# Substitutions in a minibinder against a Rhodobacterales cupin

The target is a cupin type-2 domain-containing protein from Rhodobacterales.

Target sequence: MTTTGAFDPIYAPQIAALMSLAVFANAAETPLEGGEDPAFGSVRWRTLFCADRTPTRGMVMGIAEFGPMGTLLPHRHGPAEIYFGLAGAGIVTIDGTPHPIAPEVALYIPDDAEHGTVAGPQGLRFLYVFPRDRFADVDYRFSGA

Starting minibinder: MARRRRSYPLTPAEYARAKRKSNKATKEWTDYFMKYQNGEIPLDEKKYAELENKFLDALVEVQ

Computed backbone of the complex, before any changes:
């Protein structure tokens, strides 16, 4: 019999009950964040799931929003990240290679790859996902800092 | 700008043609965008709209 309650199958129902609650988010009901730190560029975002705000774990998800010619300045981080295009078009440069993003285009950004985004003149919206509990667990390092 | 998806799957030959068209349109749009972003050329809104529409239209054809 193990003495570690959090990882013992006998104790898993308590953790699963706490972490098994369905969570709903509607982007239209989320505040627009960002724009306060010039290191990011002009990008703003809406947080959908993040453990310091929602009763969720293992994933941070939100929507990045760019005005015309808006920017997310070059940076890198662990972990890897996924983008999925929602509206508009732009270029995500990953390790120096430009990759288009547009509705229904998915991009996988490898762990610690340098990347940045420039939106086209009609703006850009894409979903982003990190495999972490919360945004604060993502170690951003900006290339121009 | 709304784009309509096909309601039937492409044959392998149809897919190959659509994919070649999409690759070309994507490259042309991307090259233009990067030249503008890098300050090599000014933005020509009419040319940009033509390239973007070709890129987006071709992208939908292969989806």
């Amino acid at each position: 019999m193990t003495t570690t309650g959090a990882f013992d199958p006998i104790y898993a129902p308590q953790i699963a009950a706490l972490m098994s609650l369905a969570v709903f988010a509607n982007a239209a009901e989320t505040p627009l964040e960002g724009g306060e730190d010039p290191a990011f560029g002009s990008v703003r975002w809406r947080t959908l799931f993040c453990a310091d705000r929602t009763p969720t774990r293992g994933m941070v998800m939100g929507i990045a929003e760019f005005g015309p010619m808006g920017t997310l300045l070059p940076h890198r981080h662990g972990p890897a990240e996924i983008y999925f295009g929602l509206a508009g078009a732009g270029i995500v440069t990953i390790d120096g290679t430009p990759h288009p993003i547009a509705p229904e285009v998915a991009l996988y950004i490898p762990d610690d790859a340098e990347h940045g985004t420039v939106a086209g003149p009609q703006g850009l919206r894409f979903l982003y996902v990190f495999p972490r509990d919360r945004f604060a667990d993502v170690d951003y390092r900006f290339s121009g800092a | 700008m709304a784009r309509r998806r096909r309601s039937y799957p492409l044959t392998p030959a149809e897919y190959a043609r659509a994919k070649r068209k999409s690759n070309k349109a994507t490259k042309e749009w991307t090259d233009y965008f990067m030249k503008y972003q890098n300050g090599e050329i000014p933005l020509d809104e009419k040319k940009y709209a033509e390239l973007e529409n070709k890129f987006l239209d071709a992208l939908v054809e292969v989806q």

All structures and binding outcomes here are computed predictions, and none has been measured.

## Round 1: Tyr36Ile/Leu59Asp

With Tyr36Ile/Leu59Asp, the modelled complex seems far more loosely bound. In the starting design, Tyr36 on binder helix 1 lies against target Met69, and Leu59 on helix 2 against target Val105. The variant cannot be placed reliably, so its contacts are unknown. A carboxylate is probably a poor partner for valine, but either substitution could be responsible. The starting design remains the running best.

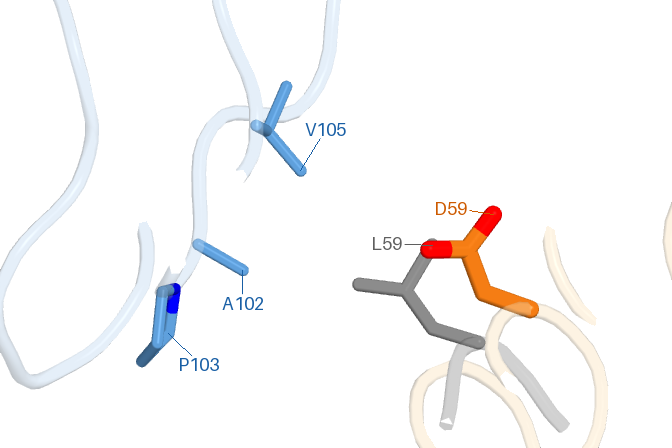
Leu59Asp near target Ala102, Pro103 and Val105, with the old side chain gray, the new one orange and the target's residues blue. Throughout, dashed lines are the polar contacts of just the one model drawn; only those that persist from model to model count as bonds in the text.

## Round 2: Phe33Ile/Met34Arg

The binder carrying Phe33Ile/Met34Arg is predicted to underperform the running best. On helix 1, Phe33 covers target Ile91, Val118, Ala119 and Gly120, while Met34 meets target Ile91 and Pro98. The variant's pose is uncertain, though a smaller side chain and a new charge could both suit this nonpolar surface poorly. Neither is kept.

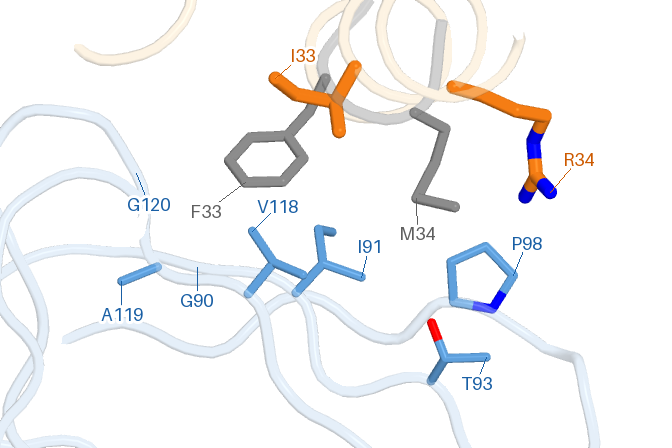
Phe33Ile/Met34Arg laid onto the earlier design's pose, with target Ile91, Pro98 and Val118 among the residues drawn.

## Round 3: Trp29Asp/Tyr48Gln

The prediction for Trp29Asp/Tyr48Gln is much poorer binding. Binder Trp29, on helix 1, spreads across target Ala89, Gly90, Ile91 and Pro100, and Tyr48 on helix 2 rests on target Pro121. Aromatic rings sit well against proline, and trading both for smaller polar groups plausibly gives up that packing. No dependable pose emerges, and the pair is dropped.

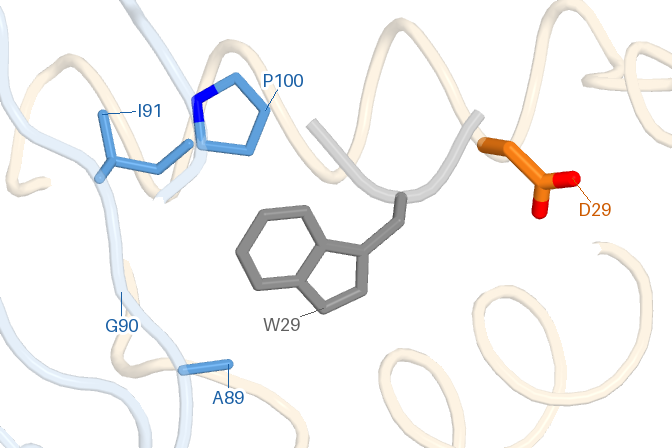
Trp29Asp superposed on the earlier design's pose, beside target Ala89, Gly90, Ile91 and Pro100.

## Round 4: Thr26Val/Leu56Ile

The Thr26Val/Leu56Ile variant is expected to bind far less tightly than the running best. Thr26 on binder helix 1 contacts target Pro100, whereas Leu56 on helix 2 only grazes target Ala102. Both substitutions are conservative, and with the variant's position unresolved, the contacts do not explain so large a loss. The starting design stays.

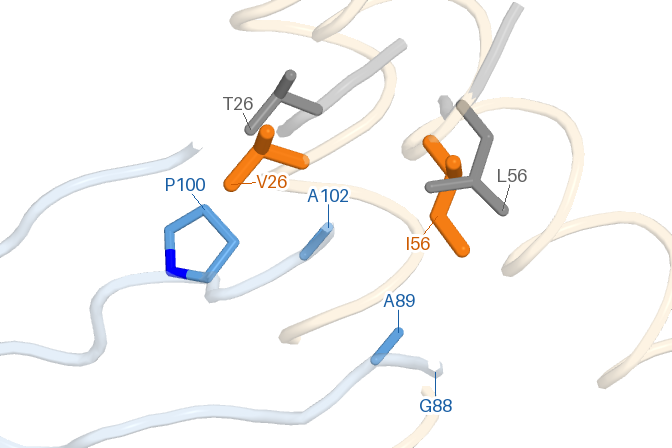
Thr26Val/Leu56Ile with target Gly88, Ala89, Pro100 and Ala102.

## Round 5: Arg5Tyr/Gln37Phe

With Arg5Tyr/Gln37Phe, the predicted complex seems more loosely bound. Arg5, in the binder's N-terminal loop, forms a salt bridge with target Glu104, and Gln37 on helix 1 leans on target Val118. Where the new rings would sit is unclear. Tyrosine cannot supply arginine's positive charge, which may account for the loss, although Phe37 could contribute. Both are discarded.

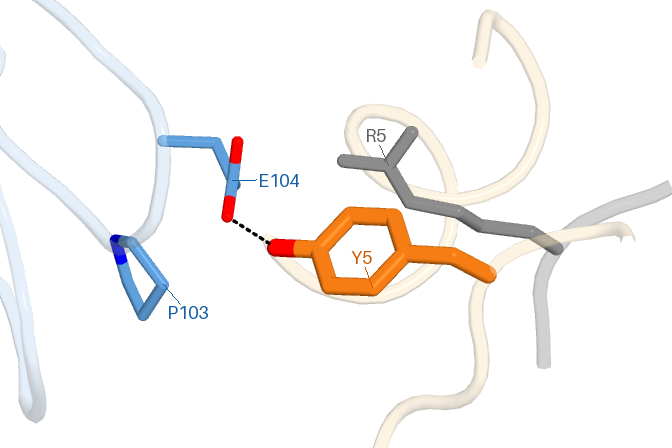
Arg5Tyr beside target Pro103 and Glu104.

## Round 6: Met34Phe/Phe55Val

Carrying Met34Phe/Phe55Val, the binder falls far short of the running best in predicted binding. Phe55 on helix 2 normally covers target Pro100 and Ala102, and valine is probably too short to do the same. A rigid ring also replaces the binder's flexible Met34 beside target Ile91 and Pro98. There is no trustworthy pose to help divide the blame, and neither substitution goes forward.

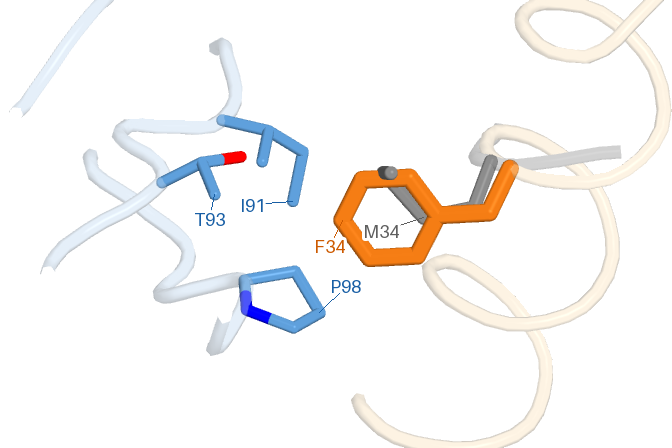
Met34Phe laid onto the earlier design's pose, with target Ile91, Thr93 and Pro98.

## Round 7: Leu56Phe

For Leu56Phe, the computed result is poorer binding. Binder Leu56 makes only glancing contact with target Ala102, so a larger side chain might seem to have surface to gain. The variant has no well-defined placement, however. The ring may crowd the target or disturb the binder's own helix packing, and leucine is retained.

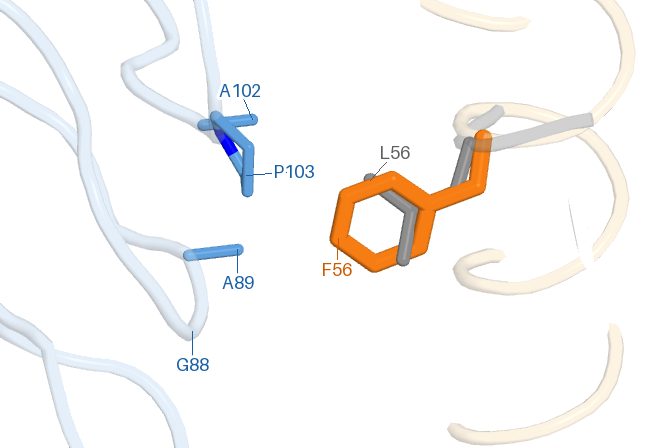
Leu56Phe near target Gly88, Ala89, Ala102 and Pro103.

## Round 8: Met34Gln/Leu56Met

The Met34Gln/Leu56Met variant is predicted to bind less tightly than the running best. Glutamine has roughly methionine's reach but would offer a polar amide to target Ile91 and Pro98. That mismatch is a reasonable suspect, though binder position 56, near target Ala102, also changes and the new contacts cannot be assigned. The pair is set aside.

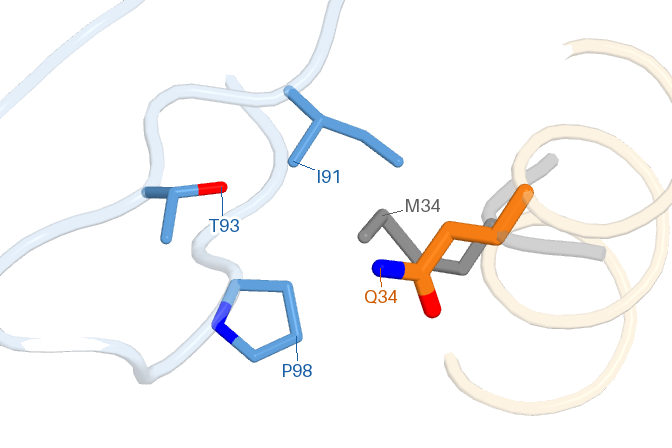
Met34Gln with target Ile91, Thr93 and Pro98.

## Round 9: Met34Phe/Tyr36Ile

With Met34Phe/Tyr36Ile, the modelled complex seems less tightly bound. The binder side chains facing target Ile91, Pro98 and Met69 change shape, and the pose is again uncertain. Each substitution has appeared in a pair that fares much worse, hinting that Leu59Asp and Phe55Val add to the losses in rounds 1 and 6. The running best is unchanged.

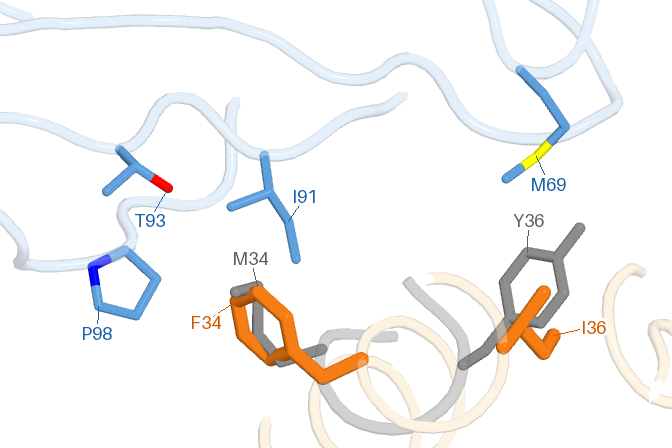
Met34Phe/Tyr36Ile with target Met69, Ile91, Thr93 and Pro98.

## Round 10: Phe33Tyr/Tyr48Arg

The binder with Phe33Tyr/Tyr48Arg is predicted to underperform the running best by a wide margin. Binder position 33 gains a hydroxyl near target Ile91 and Val118, and position 48 trades its ring on target Pro121 for a flexible, charged chain. Added polarity at nonpolar contacts may be the cost, but no reliable pose confirms it. Neither is adopted.

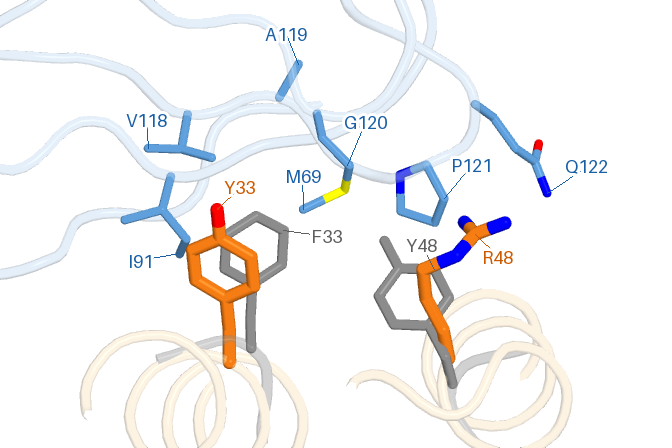
Phe33Tyr/Tyr48Arg superposed on the earlier design's pose, with target residues including Met69, Ile91, Val118 and Pro121.

## Round 11: Leu59Ile

Leu59Ile comes out with poorer predicted binding. The binder side chain facing target Val105 keeps its size and hydrophobicity, which points to shape. Branching next to the backbone may alter its reach or suit helix 2 less well, though the variant cannot be positioned well enough to tell. Leu59 stays.

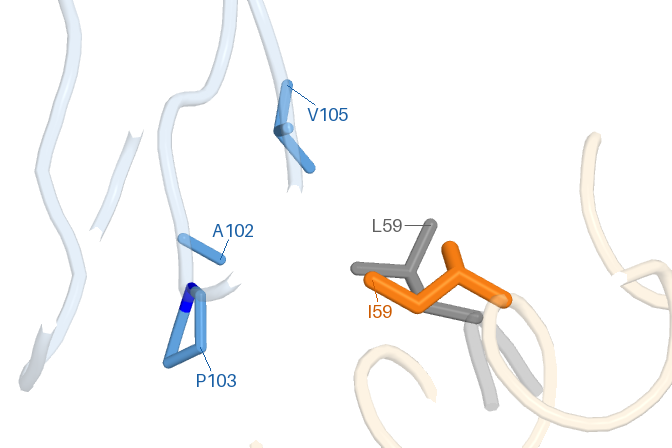
Leu59Ile beside target Ala102, Pro103 and Val105.

## Round 12: Tyr36Glu/Leu56Gly

The Tyr36Glu/Leu56Gly variant is expected to bind much less tightly than the running best. A carboxylate replaces the binder ring on target Met69, and glycine removes the side chain near target Ala102. Glycine also tends to destabilize helices, so part of the damage may lie within the binder. Its binding mode is unresolved, and the pair is rejected.

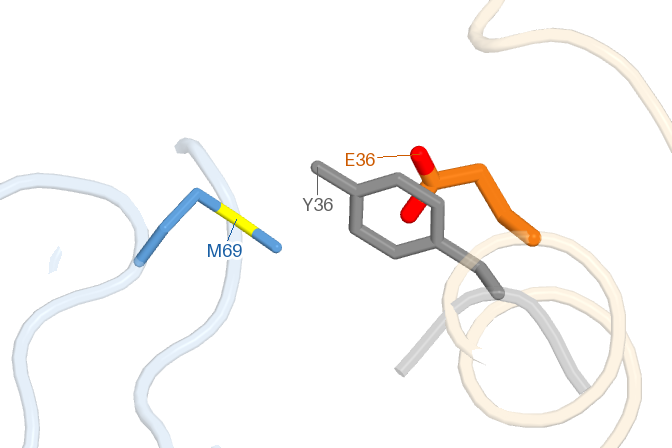
Tyr36Glu next to target Met69.

## Round 13: Glu52Trp

With Glu52Trp, the computed complex seems far more loosely bound. Glu52 on binder helix 2 just brushes target Ala89 and Gln122. The variant finds no convincing pose, perhaps because the indole is too bulky here. As at position 56, a light contact need not mean spare room. The starting design is still the running best.

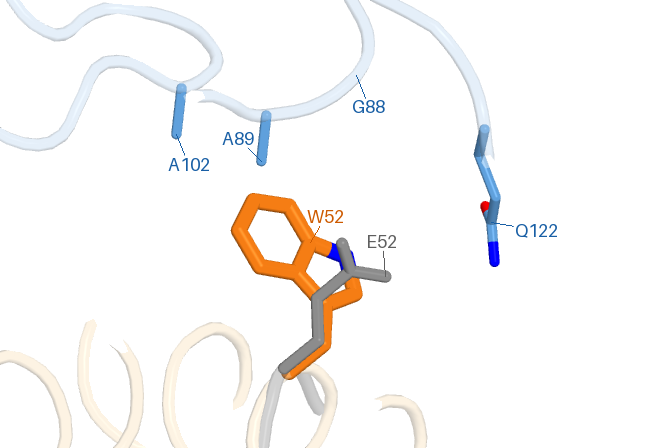
Glu52Trp laid onto the earlier design's pose, with target Gly88, Ala89, Ala102 and Gln122.

## Round 14: Phe33His

The binder carrying Phe33His is predicted to outperform the running best. The smaller ring keeps target Ile91 and Val118 but gives up Ala119 and Gly120. Elsewhere, binder Thr30 picks up target Pro100, binder Tyr48 reaches target Met69, and binder Glu52 settles against target Ala89. Binder Met34 and Gln37 lose target Ile91 and Val118, respectively.

Histidine is no obvious improvement on a nonpolar patch, so the gain may come from this reseating of the helices. Phe33His is carried forward.

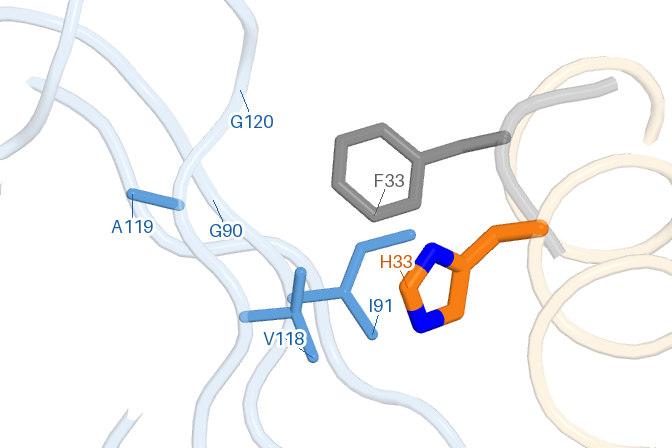
Phe33His with target Gly90, Ile91, Val118, Ala119 and Gly120.

## Round 15: Trp29Tyr/His33Phe

The prediction for Trp29Tyr/His33Phe is improved binding. Binder Tyr29 holds target Ile91 and Pro100 without tryptophan's contacts to Ala89 and Gly90. The restored Phe33 sits on target Ile91 and Val118, just as histidine does.

This variant differs from the starting design only by Trp29Tyr, so that substitution accounts for its advantage over the start. The smaller ring may let helix 1 seat more comfortably even though it touches less of the target. This becomes the running best.

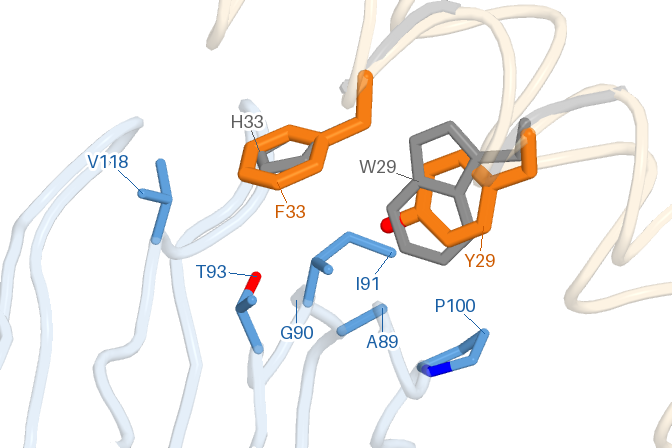
Trp29Tyr/His33Phe with target residues including Ala89, Gly90, Ile91, Pro100 and Val118.

## Round 16: Tyr29Trp/Leu59Asp

The Tyr29Trp/Leu59Asp variant is predicted to bind less tightly than the running best. Binder Trp29 keeps target Ile91 and Pro100 and regains Gly90. Where binder Leu59 rests against target Val105, aspartate only skims that residue and Pro103, and binder Phe55 loses target Ala102. The short, charged side chain probably loosens this end of helix 2, but undoing Trp29Tyr may also cost something. Tyr29 and Leu59 are kept.

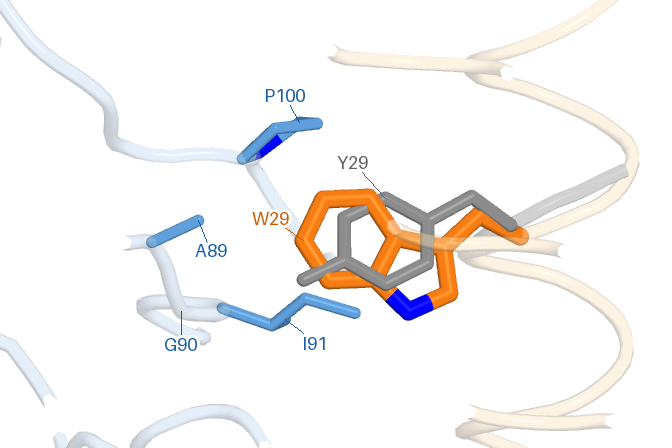
Tyr29Trp beside target Ala89, Gly90, Ile91 and Pro100.

## Round 17: Met1Arg/Glu45Ile

With Met1Arg/Glu45Ile, the modelled complex seems more tightly bound. Glu45 on binder helix 2 has no persistent contact with the target, whereas Ile45 nestles against target Met69 and Pro121, both good partners for an aliphatic side chain. Position 1, in the binder's terminal loop, makes no lasting contact as either residue. Ile45 is thus the likelier source of the gain, although it is not tested alone. Both are carried forward.

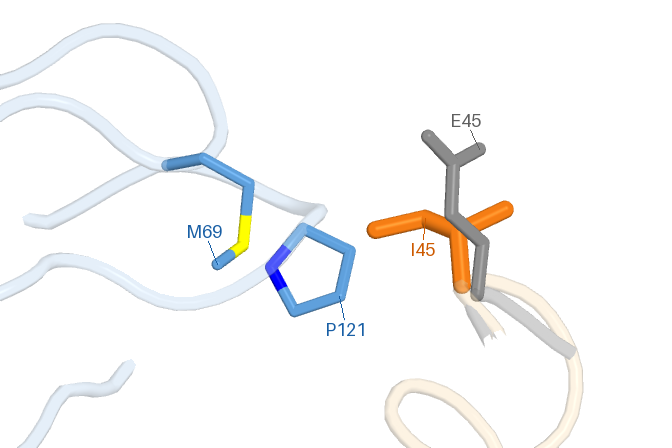
Glu45Ile with target Met69 and Pro121.

## The design with Met1Arg/Trp29Tyr/Glu45Ile

The round 17 design is the best overall. It is predicted to bind far better than the start, and its interface is modelled with confidence.

Final sequence: RARRRRSYPLTPAEYARAKRKSNKATKEYTDYFMKYQNGEIPLDIKKYAELENKFLDALVEVQ

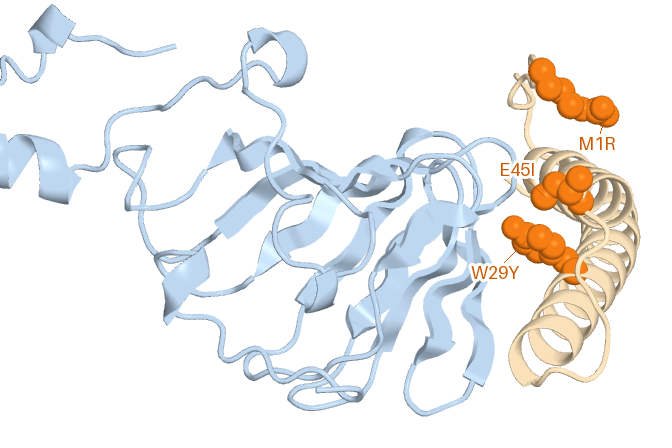
The whole final complex, with the target pale blue, the binder pale orange and the side chains of Met1Arg/Trp29Tyr/Glu45Ile as orange spheres.

## What this target wants from a binder

The predictions favor well-fitted, mostly nonpolar side chains over the target's strands and prolines. On binder helix 1, that means single rings at positions 29 and 33, covering target Ile91, Pro100 and Val118. Tyrosine is preferred to tryptophan at 29. At 33, histidine beats phenylalanine alongside Trp29 but is untested with Tyr29. Binder Thr26, Thr30 and Met34 complete this face over target Pro98 and Pro100.

Around the start of helix 2, the favored design sets hydrophobic Leu43, Ile45, Tyr48 and Ala49 against the patch formed by target Met69 and Pro121. Farther along, binder Glu52 and Leu56 meet target Ala89, the Phe55 ring covers target Pro100 and Ala102, and Leu59 contacts target Val105. Polar links supplement the packing: binder Arg5 pairs with target Glu104, while binder Asn53 and Gln63 hydrogen-bond to target Gln122 and the Pro103 backbone, respectively.

Single substitutions argue against tryptophan at binder position 52, phenylalanine at 56 and isoleucine at 59. Paired ones suggest, less firmly, avoiding new charges at the nonpolar contacts, glycine in helix 2, a smaller residue at 55 and loss of the Arg5 salt bridge. Overall, the predictions favor moderate size at existing contacts and added hydrophobic coverage around target Met69 and Pro121.